Interviewer: The target is lipoate--protein ligase from Candidatus Woesearchaeota: MMLKSIYKPDGGKLVRIEVDLLDNSINQIKICGDFFLHPEDGLEMIEANLVGIRMMERDIRMSIKQTVETKRLTLFGITPKDIAKAVMMAR

The starting minibinder is: IYDIIVEILEKLKDQPHGAETLQFFENVRDGKLSKDDARAEAERLLPLAQAQAEKNGETLLTPHPGPAIIMVHLLDWHLAELDAQ

Structure prediction before any mutation:
């Protein structure tokens, strides 16, 4: 069952989350919104690396930060903290 | 970050408004524009990219934006960065 959220930080871009949990960890996740990131396949990398991560803000934020750093992603109008908050709001 | 923006826009230079948008961000990267001039040019280009996106049937809420929406994102990001200074 997919949990959903929509979050727009003040002065930021809208983030929409669809997440499915298994044993309080992320089983599937889709992230979209009116933000942009480059390279564009970086969003799928973020989603893939969140599978298996505990549904905890710190774990989610750190996973996203690590993916951004290791895959050399550039985020326009959104931060890992914004995305992590949007994911937590789906609970 | 402006080097990355130029890299993105190099792939879009043949699209409507692409060469113009590329030249703008090259000028910003190279320090050739005052803050006021950079704001004014981005404010001119943004509605052109928005109109082109509408004409193309492109949508904003997508992980795989079309060329006009990419220009909208980059111009809008730049304007937000200027506001934060």
């Amino acid at each position: 069952m997919m949990l959903k959220s929509i979050y727009k930080p003040d002065g930021g871009k809208l983030v929409r989350i669809e997440v499915d949990l298994l044993d309080n960890s992320i089983n599937q996740i889709k992230i979209c919104g009116d933000f942009f990131l480059h390279p564009e396949d970086g969003l799928e990398m973020i989603e893939a690396n969140l599978v298996g991560i505990r549904m905890m803000e710190r774990d989610i934020r750190m996973s996203i930060k690590q993916t951004v750093e290791t895959k050399r992603l550039t985020l326009f109008g959104i931060t890992p903290k914004d995305i992590a908050k949007a994911v937590m709001m789906a609970r | 970050i402006y080097d990355i923006i130029v890299e993105i826009l190099e792939k879009l230079k043949d699209q409507p408004h692409g060469a113009e948008t590329l030249q703008f961000f090259e000028n910003v990267r190279d320090g050739k524009l005052s803050k006021d001039d950079a704001r004014a040019e981005a404010e001119r280009l943004l509605p052109l990219a928005q109109a082109q996106a509408e004409k193309n049937g492109e949508t904003l809420l997508t992980p795989h934006p079309g060329p006009a929406i990419i220009m909208v994102h980059l111009l809008d990001w730049h304007l937000a960065e200027l506001d934060a200074q």

Designer: Every structure and outcome here is computed, with nothing measured in a lab.

Interviewer: What does p.Leu60Tyr do to the binder?

Designer: It ranks worse. Leu60, in a loop, rests against the target's Asp34, while the tyrosine candidate cannot be placed reliably. The larger, more polar ring may fit poorly there.

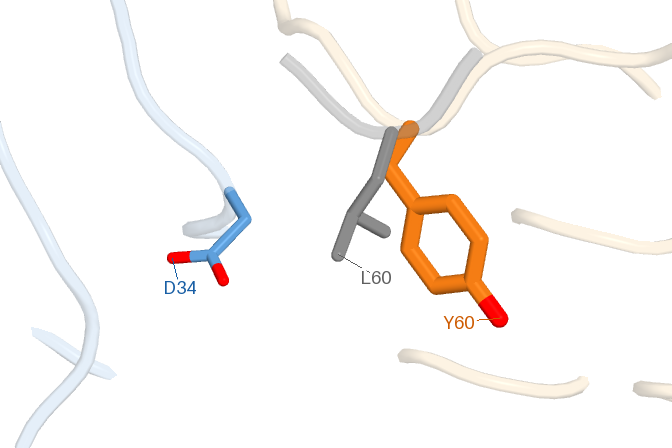
p.Leu60Tyr beside target Asp34, with the old side chain gray, the new one orange and target residues blue. In every panel, a dashed line is a polar contact in that particular model; only those that persist from model to model count as bonds in the text.

Interviewer: And p.Leu60Phe, p.Ile70Met and p.Asp76Pro together?

Designer: Predicted affinity is far lower, and the binding mode becomes uncertain. In the parent's fourth helix, Ile70 touches target Phe36 and Asp76 forms a salt bridge with target Lys13. Proline removes that charge and may disrupt the helix, though its effect isn't isolated.

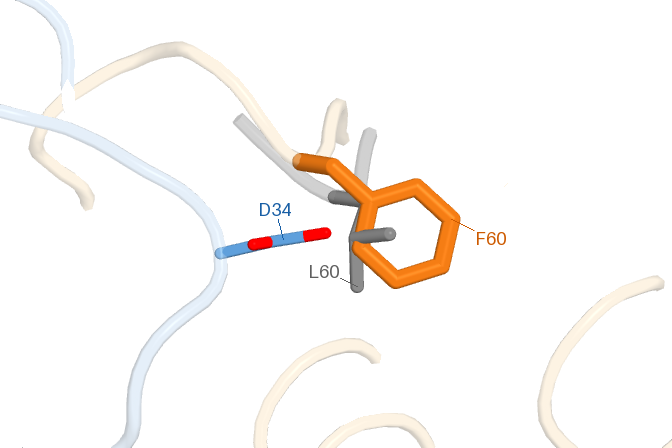
p.Leu60Phe beside target Asp34.

Interviewer: What about p.Leu60Phe with p.Leu61Phe and p.Ile70Val?

Designer: The ranking is about the same, so the parent stays. All three positions keep their partners, and Phe61 adds target Leu14 to Gly33 and Asp34. These hydrophobic swaps seem tolerable together.

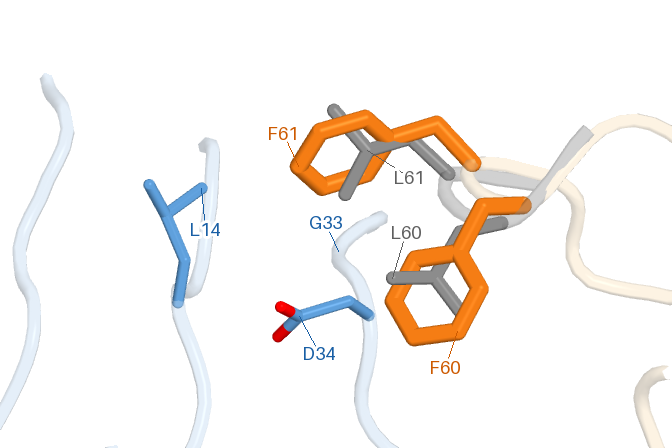
p.Leu61Phe and p.Leu60Phe near target Leu14, Gly33 and Asp34.

Interviewer: How do p.Ile8Tyr, p.Leu74Tyr and p.Asp76Gln fare?

Designer: They underperform badly in silico, yielding no dependable complex. The parent's Ile8, in the first helix, meets target His38, and Leu74 lies against target Phe36 and Phe76. Crowding by either tyrosine, or losing the charge at 76, could be responsible.

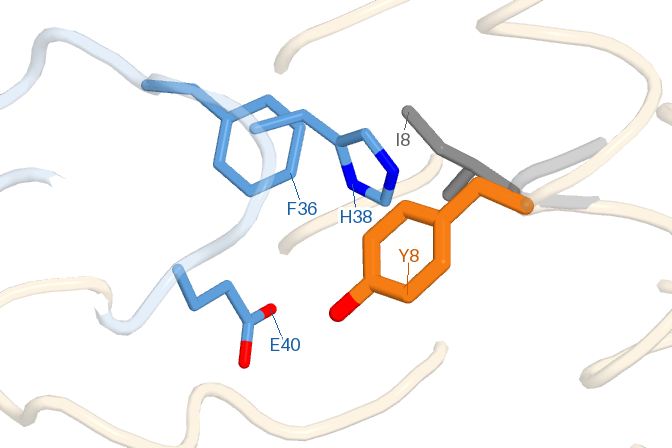
p.Ile8Tyr, overlaid on the parent's pose, near target Phe36, His38 and Glu40.

Interviewer: Next, p.Leu60Val, p.Leu61Phe and p.Leu74Arg?

Designer: That candidate ranks far worse, and its placement is unclear. Phe61 is tolerated in another combination, so I suspect the shorter Val60 or, especially, arginine's charge where Leu74 meets the target's phenylalanines.

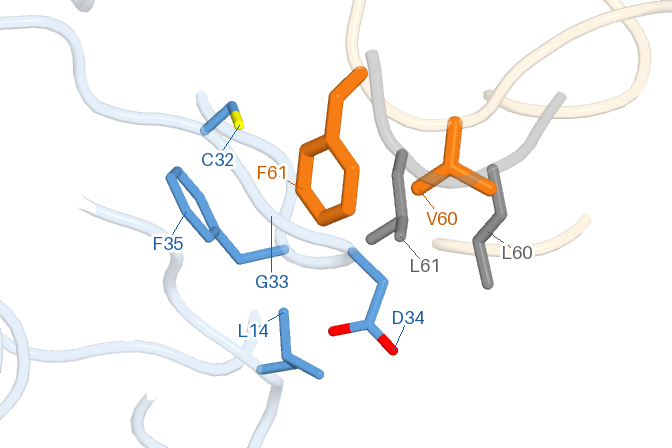
p.Leu61Phe and p.Leu60Val, overlaid on the parent's pose, near target Leu14 and Cys32 to Phe35.

Interviewer: What happens with p.Thr62Val alone?

Designer: Predicted affinity falls sharply, with no trustworthy docking. The loop's Thr62 only grazes target Gly33, so contacts don't explain this. Its hydroxyl may help shape the loop.

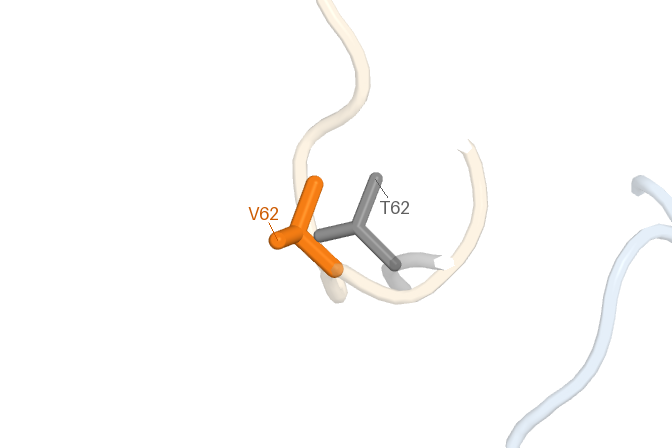
p.Thr62Val, overlaid on the parent's pose, with no target residue close enough to draw.

Interviewer: And p.Ile4Phe, p.Leu60Val and p.Leu74Phe?

Designer: They rank much worse, again without a reliable complex. The parent's Ile4 touches target Thr74, while Leu74 meets target Phe36 and Phe76. Rings may crowd these spots, but Val60 could also contribute.

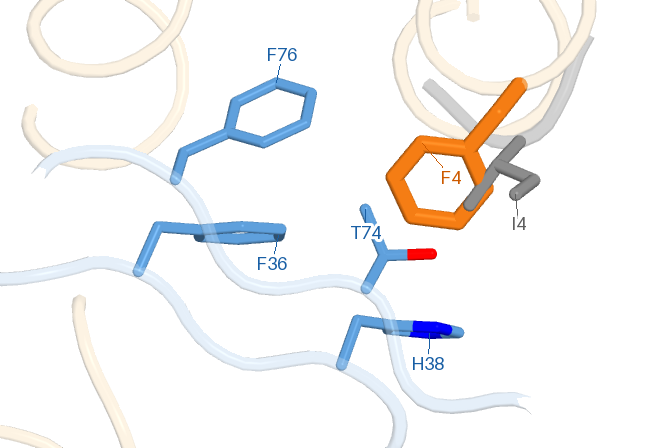
p.Ile4Phe near target Phe36, His38, Thr74 and Phe76.

Interviewer: What does p.Pro63Arg do?

Designer: It outperforms the parent in silico and replaces it. Proline only brushes target Glu40 and Leu43. Arginine forms salt bridges with target Glu44 and Glu47, hydrogen-bonds to the backbone of Ile31, and lies along Cys32 and Leu43. A long, positive side chain appears to suit this acidic patch.

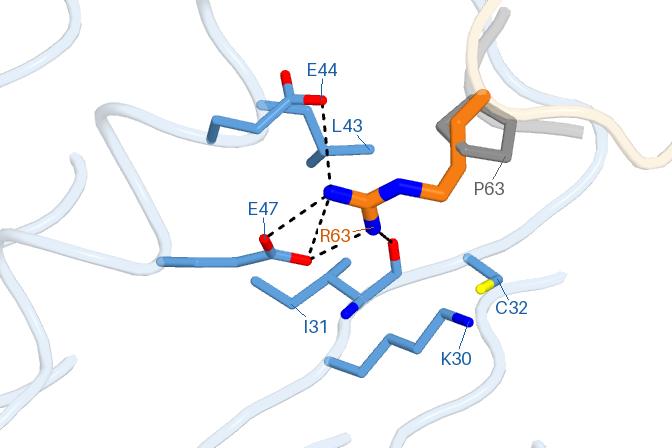
p.Pro63Arg among target Lys30, Ile31, Cys32, Leu43, Glu44 and Glu47.

Interviewer: From there, p.Thr62Leu, p.Arg63Tyr and p.Trp77Met?

Designer: Predicted affinity is far lower, and the arrangement is uncertain. Tyrosine cannot form Arg63's salt bridges, leucine lacks Thr62's hydroxyl, and methionine replaces the broad ring against target Phe76. Any of these could matter.

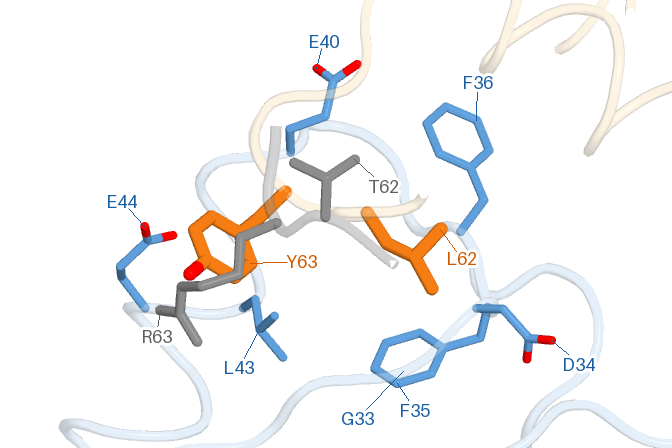
p.Arg63Tyr and p.Thr62Leu, overlaid on the parent's pose, near target Gly33 to Phe36, Glu40, Leu43 and Glu44.

Interviewer: How about p.Leu61Ile?

Designer: This ranks better and becomes the parent. The side chain keeps target Gly33 but trades Asp34 for Leu14, a more natural hydrophobic partner. Binder Thr62 also gains a backbone-to-backbone hydrogen bond with Gly33, suggesting that isoleucine's branching helps seat the loop.

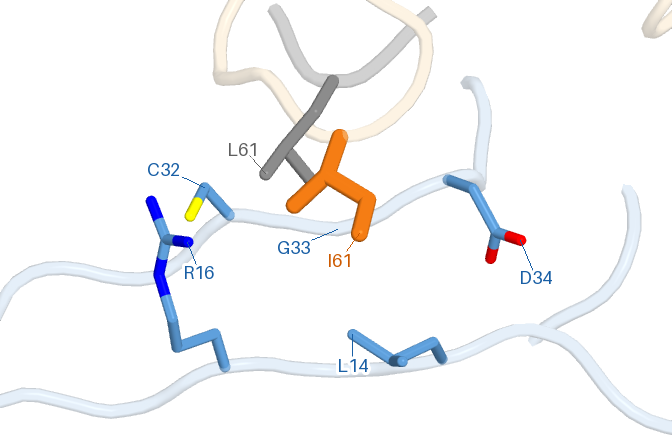
p.Leu61Ile near target Leu14, Arg16, Cys32, Gly33 and Asp34.

Interviewer: And p.Thr62Val on this parent?

Designer: It underperforms in silico. The backbone bond to target Gly33 survives and binder His64 gains contact with target Glu40, but binder Arg63 loses target Cys32. Since valine is about threonine's size, the hydroxyl again seems to matter.

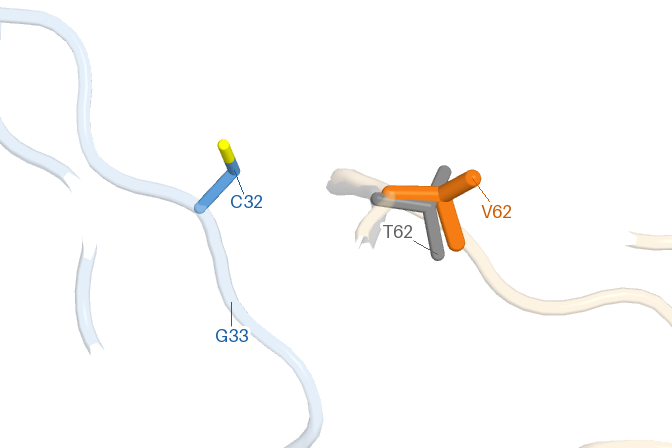
p.Thr62Val beside target Cys32 and Gly33.

Interviewer: What comes of p.Glu26Gln?

Designer: Predicted affinity is essentially unchanged, and the parent stays. Neither residue at this second-helix position consistently touches the target.

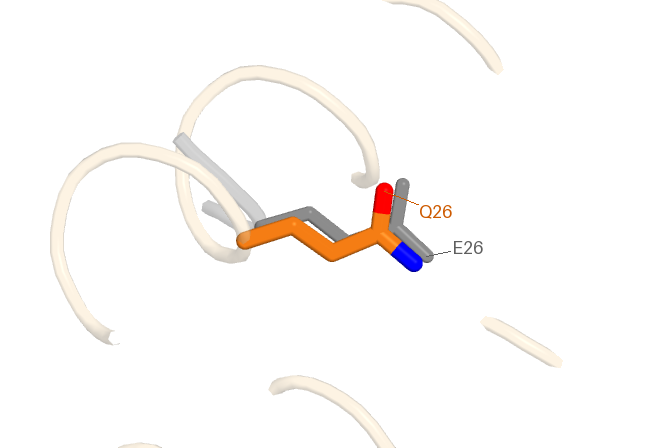
p.Glu26Gln, with no target residue close enough to draw.

Interviewer: And p.Ile8Trp?

Designer: It ranks far worse. Ile8 now touches target Phe36, His38 and Phe76, and tryptophan adds Glu40. However, binder Ile61 loses target Leu14 and Gly33, and Thr62 swaps its backbone-to-backbone bond for other hydrogen bonds. The bulky ring probably shifts the binder, unseating the loop.

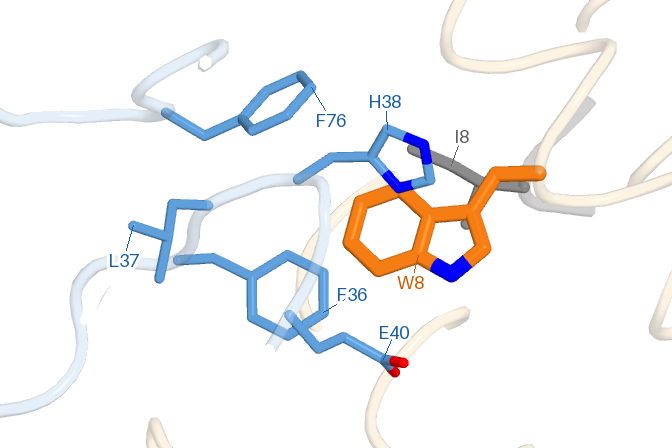
p.Ile8Trp near target Phe36, Leu37, His38, Glu40 and Phe76.

Interviewer: What about p.Ala49Leu, p.Ile61Pro and p.His78Ala?

Designer: Predicted affinity is lower. Binder positions 49 and 78 stay out of the interface. Pro61 keeps target Leu14 and Gly33 and adds Cys32, while binder Ile1 loses target Thr74. Proline may constrain the loop, but the cause is unresolved.

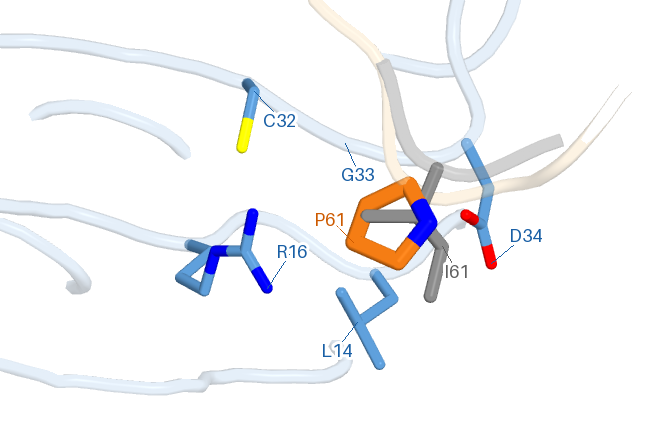
p.Ile61Pro near target Leu14, Arg16, Cys32, Gly33 and Asp34.

Interviewer: How do p.Ile8Val, p.Ile69Lys and p.Asp76Glu compare?

Designer: They outperform the parent in silico, and all carry forward. Ile69 has no lasting target partner, whereas Lys69 forms a salt bridge with target Asp34. Glu76 keeps the bridge to target Lys13, and Val8 retains target Phe36 and His38 but loses Phe76. Binder Ile61 adds target Arg16 and Cys32, while binder His73 loses its hydrogen bond to Asp34's backbone. The new charge pair plausibly helps, though no replacement is isolated.

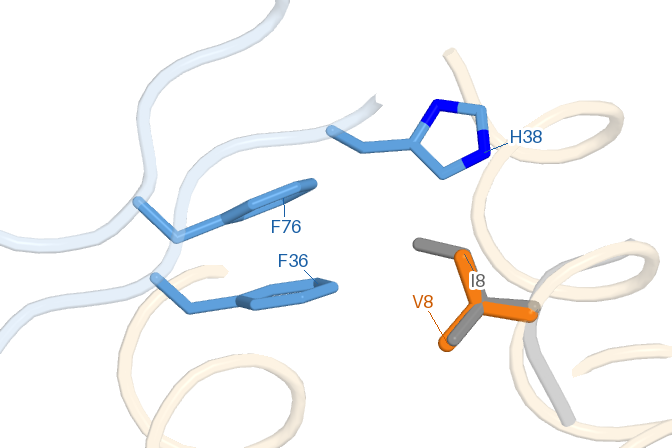
p.Ile8Val near target Phe36, His38 and Phe76.

Interviewer: Then p.Glu7Gln, p.Thr21Val and p.Arg63Lys?

Designer: Predicted affinity is higher, making this the parent. Gln7 gives up a glancing contact with target His38, and position 21 stays away from the target. Lys63 keeps target Ile31, Leu43 and Glu47 but drops Lys30, Cys32 and Glu44. Binder His73 gains a hydrogen bond to target Lys13, which might compensate, but the contacts don't settle which replacement helps.

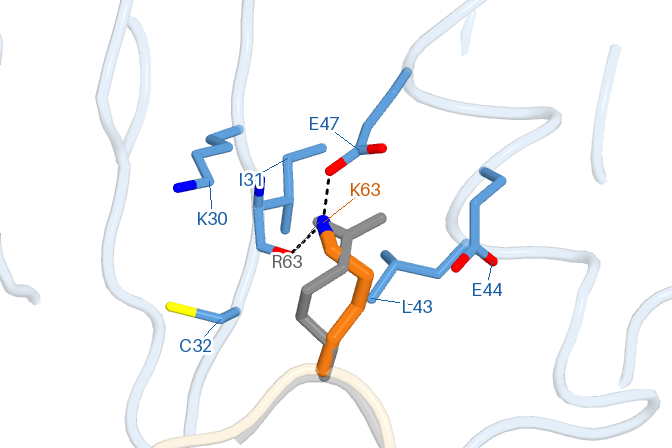
p.Arg63Lys among target Lys30, Ile31, Cys32, Leu43, Glu44 and Glu47.

Interviewer: What does p.Pro65Phe do?

Designer: The candidate ranks far worse. The loop's Pro65 sits against target Phe36, and phenylalanine also reaches Asp34, Phe35 and Glu40. Yet binder Leu60 loses target Asp34, Ile61 loses target Arg16, and His73 loses its bond to target Lys13. Extra bulk or lost rigidity probably displaces these neighbors.

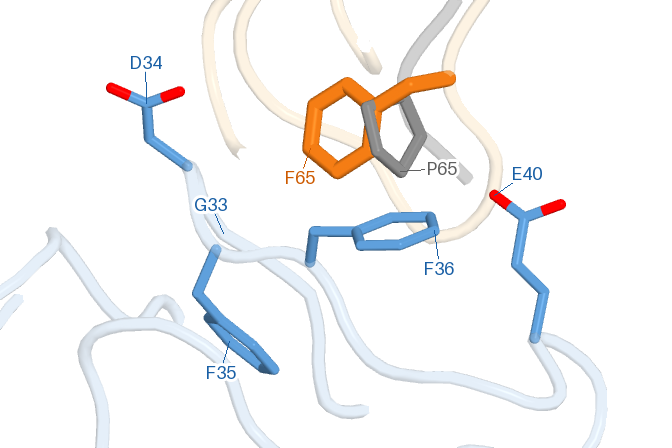
p.Pro65Phe near target Gly33 to Phe36 and Glu40.

Interviewer: And p.Leu60Glu?

Designer: It underperforms by a wide margin in silico. Unlike leucine, glutamate doesn't stay against target Asp34, plausibly because like charges repel. Binder Ile61 also loses target Arg16, and the hydrogen bonds from Thr62 to target Gly33 and from His73 to target Lys13 disappear.

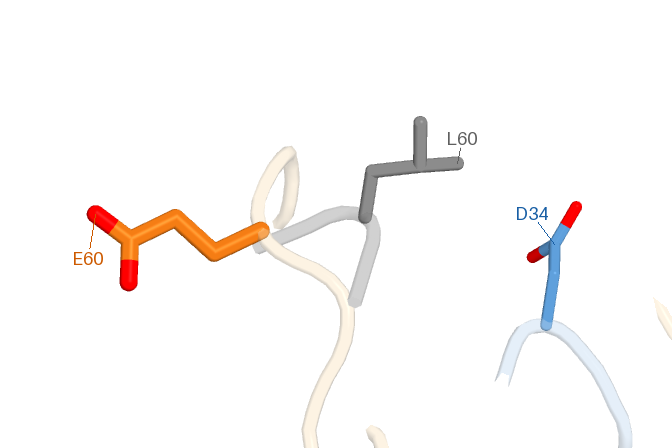
p.Leu60Glu beside target Asp34.

Interviewer: Which design comes out best overall?

Designer: The one carrying p.Glu7Gln, p.Ile8Val, p.Thr21Val, p.Leu61Ile, p.Pro63Lys, p.Ile69Lys and p.Asp76Glu. It ranks far better than the start, with a confidently predicted interface.

Its sequence is: IYDIIVQVLEKLKDQPHGAEVLQFFENVRDGKLSKDDARAEAERLLPLAQAQAEKNGETLITKHPGPAKIMVHLLEWHLAELDAQ

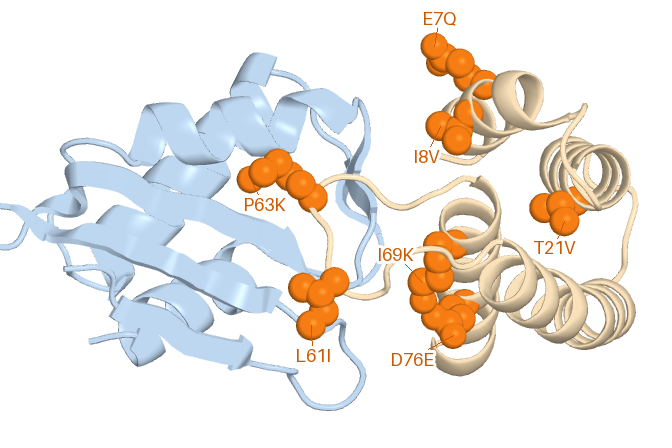
The final complex, with the target pale blue, the binder pale orange and side chains that differ from the start as orange spheres.

Interviewer: So what does this target want from a binder?

Designer: The predictions favor hydrophobic cover over target Phe36, His38 and Phe76, supplied by binder Ile1, Ile4, Ile5, Val8, Pro65, Ile70, Leu74 and Trp77. In the loop, they favor a hydrophobic residue at 60, isoleucine at 61 against target Leu14, and threonine at 62, bonding through its backbone to target Gly33.

Around that, they favor complementary charges: lysine or arginine at 63 toward target Glu47, lysine at 69 toward target Asp34, and an acid at 76 toward target Lys13, though the last two are only changed in combinations. Binder His64 hydrogen-bonds to target Glu44, and His73 to target Lys13 and Asp34.

They disfavor large rings at 8 and 65, glutamate or tyrosine at 60, and valine at 62. Tyrosine, phenylalanine and arginine at 74 also look risky, on evidence from combinations alone. In these models, added contacts don't pay when they pull the loop off the target.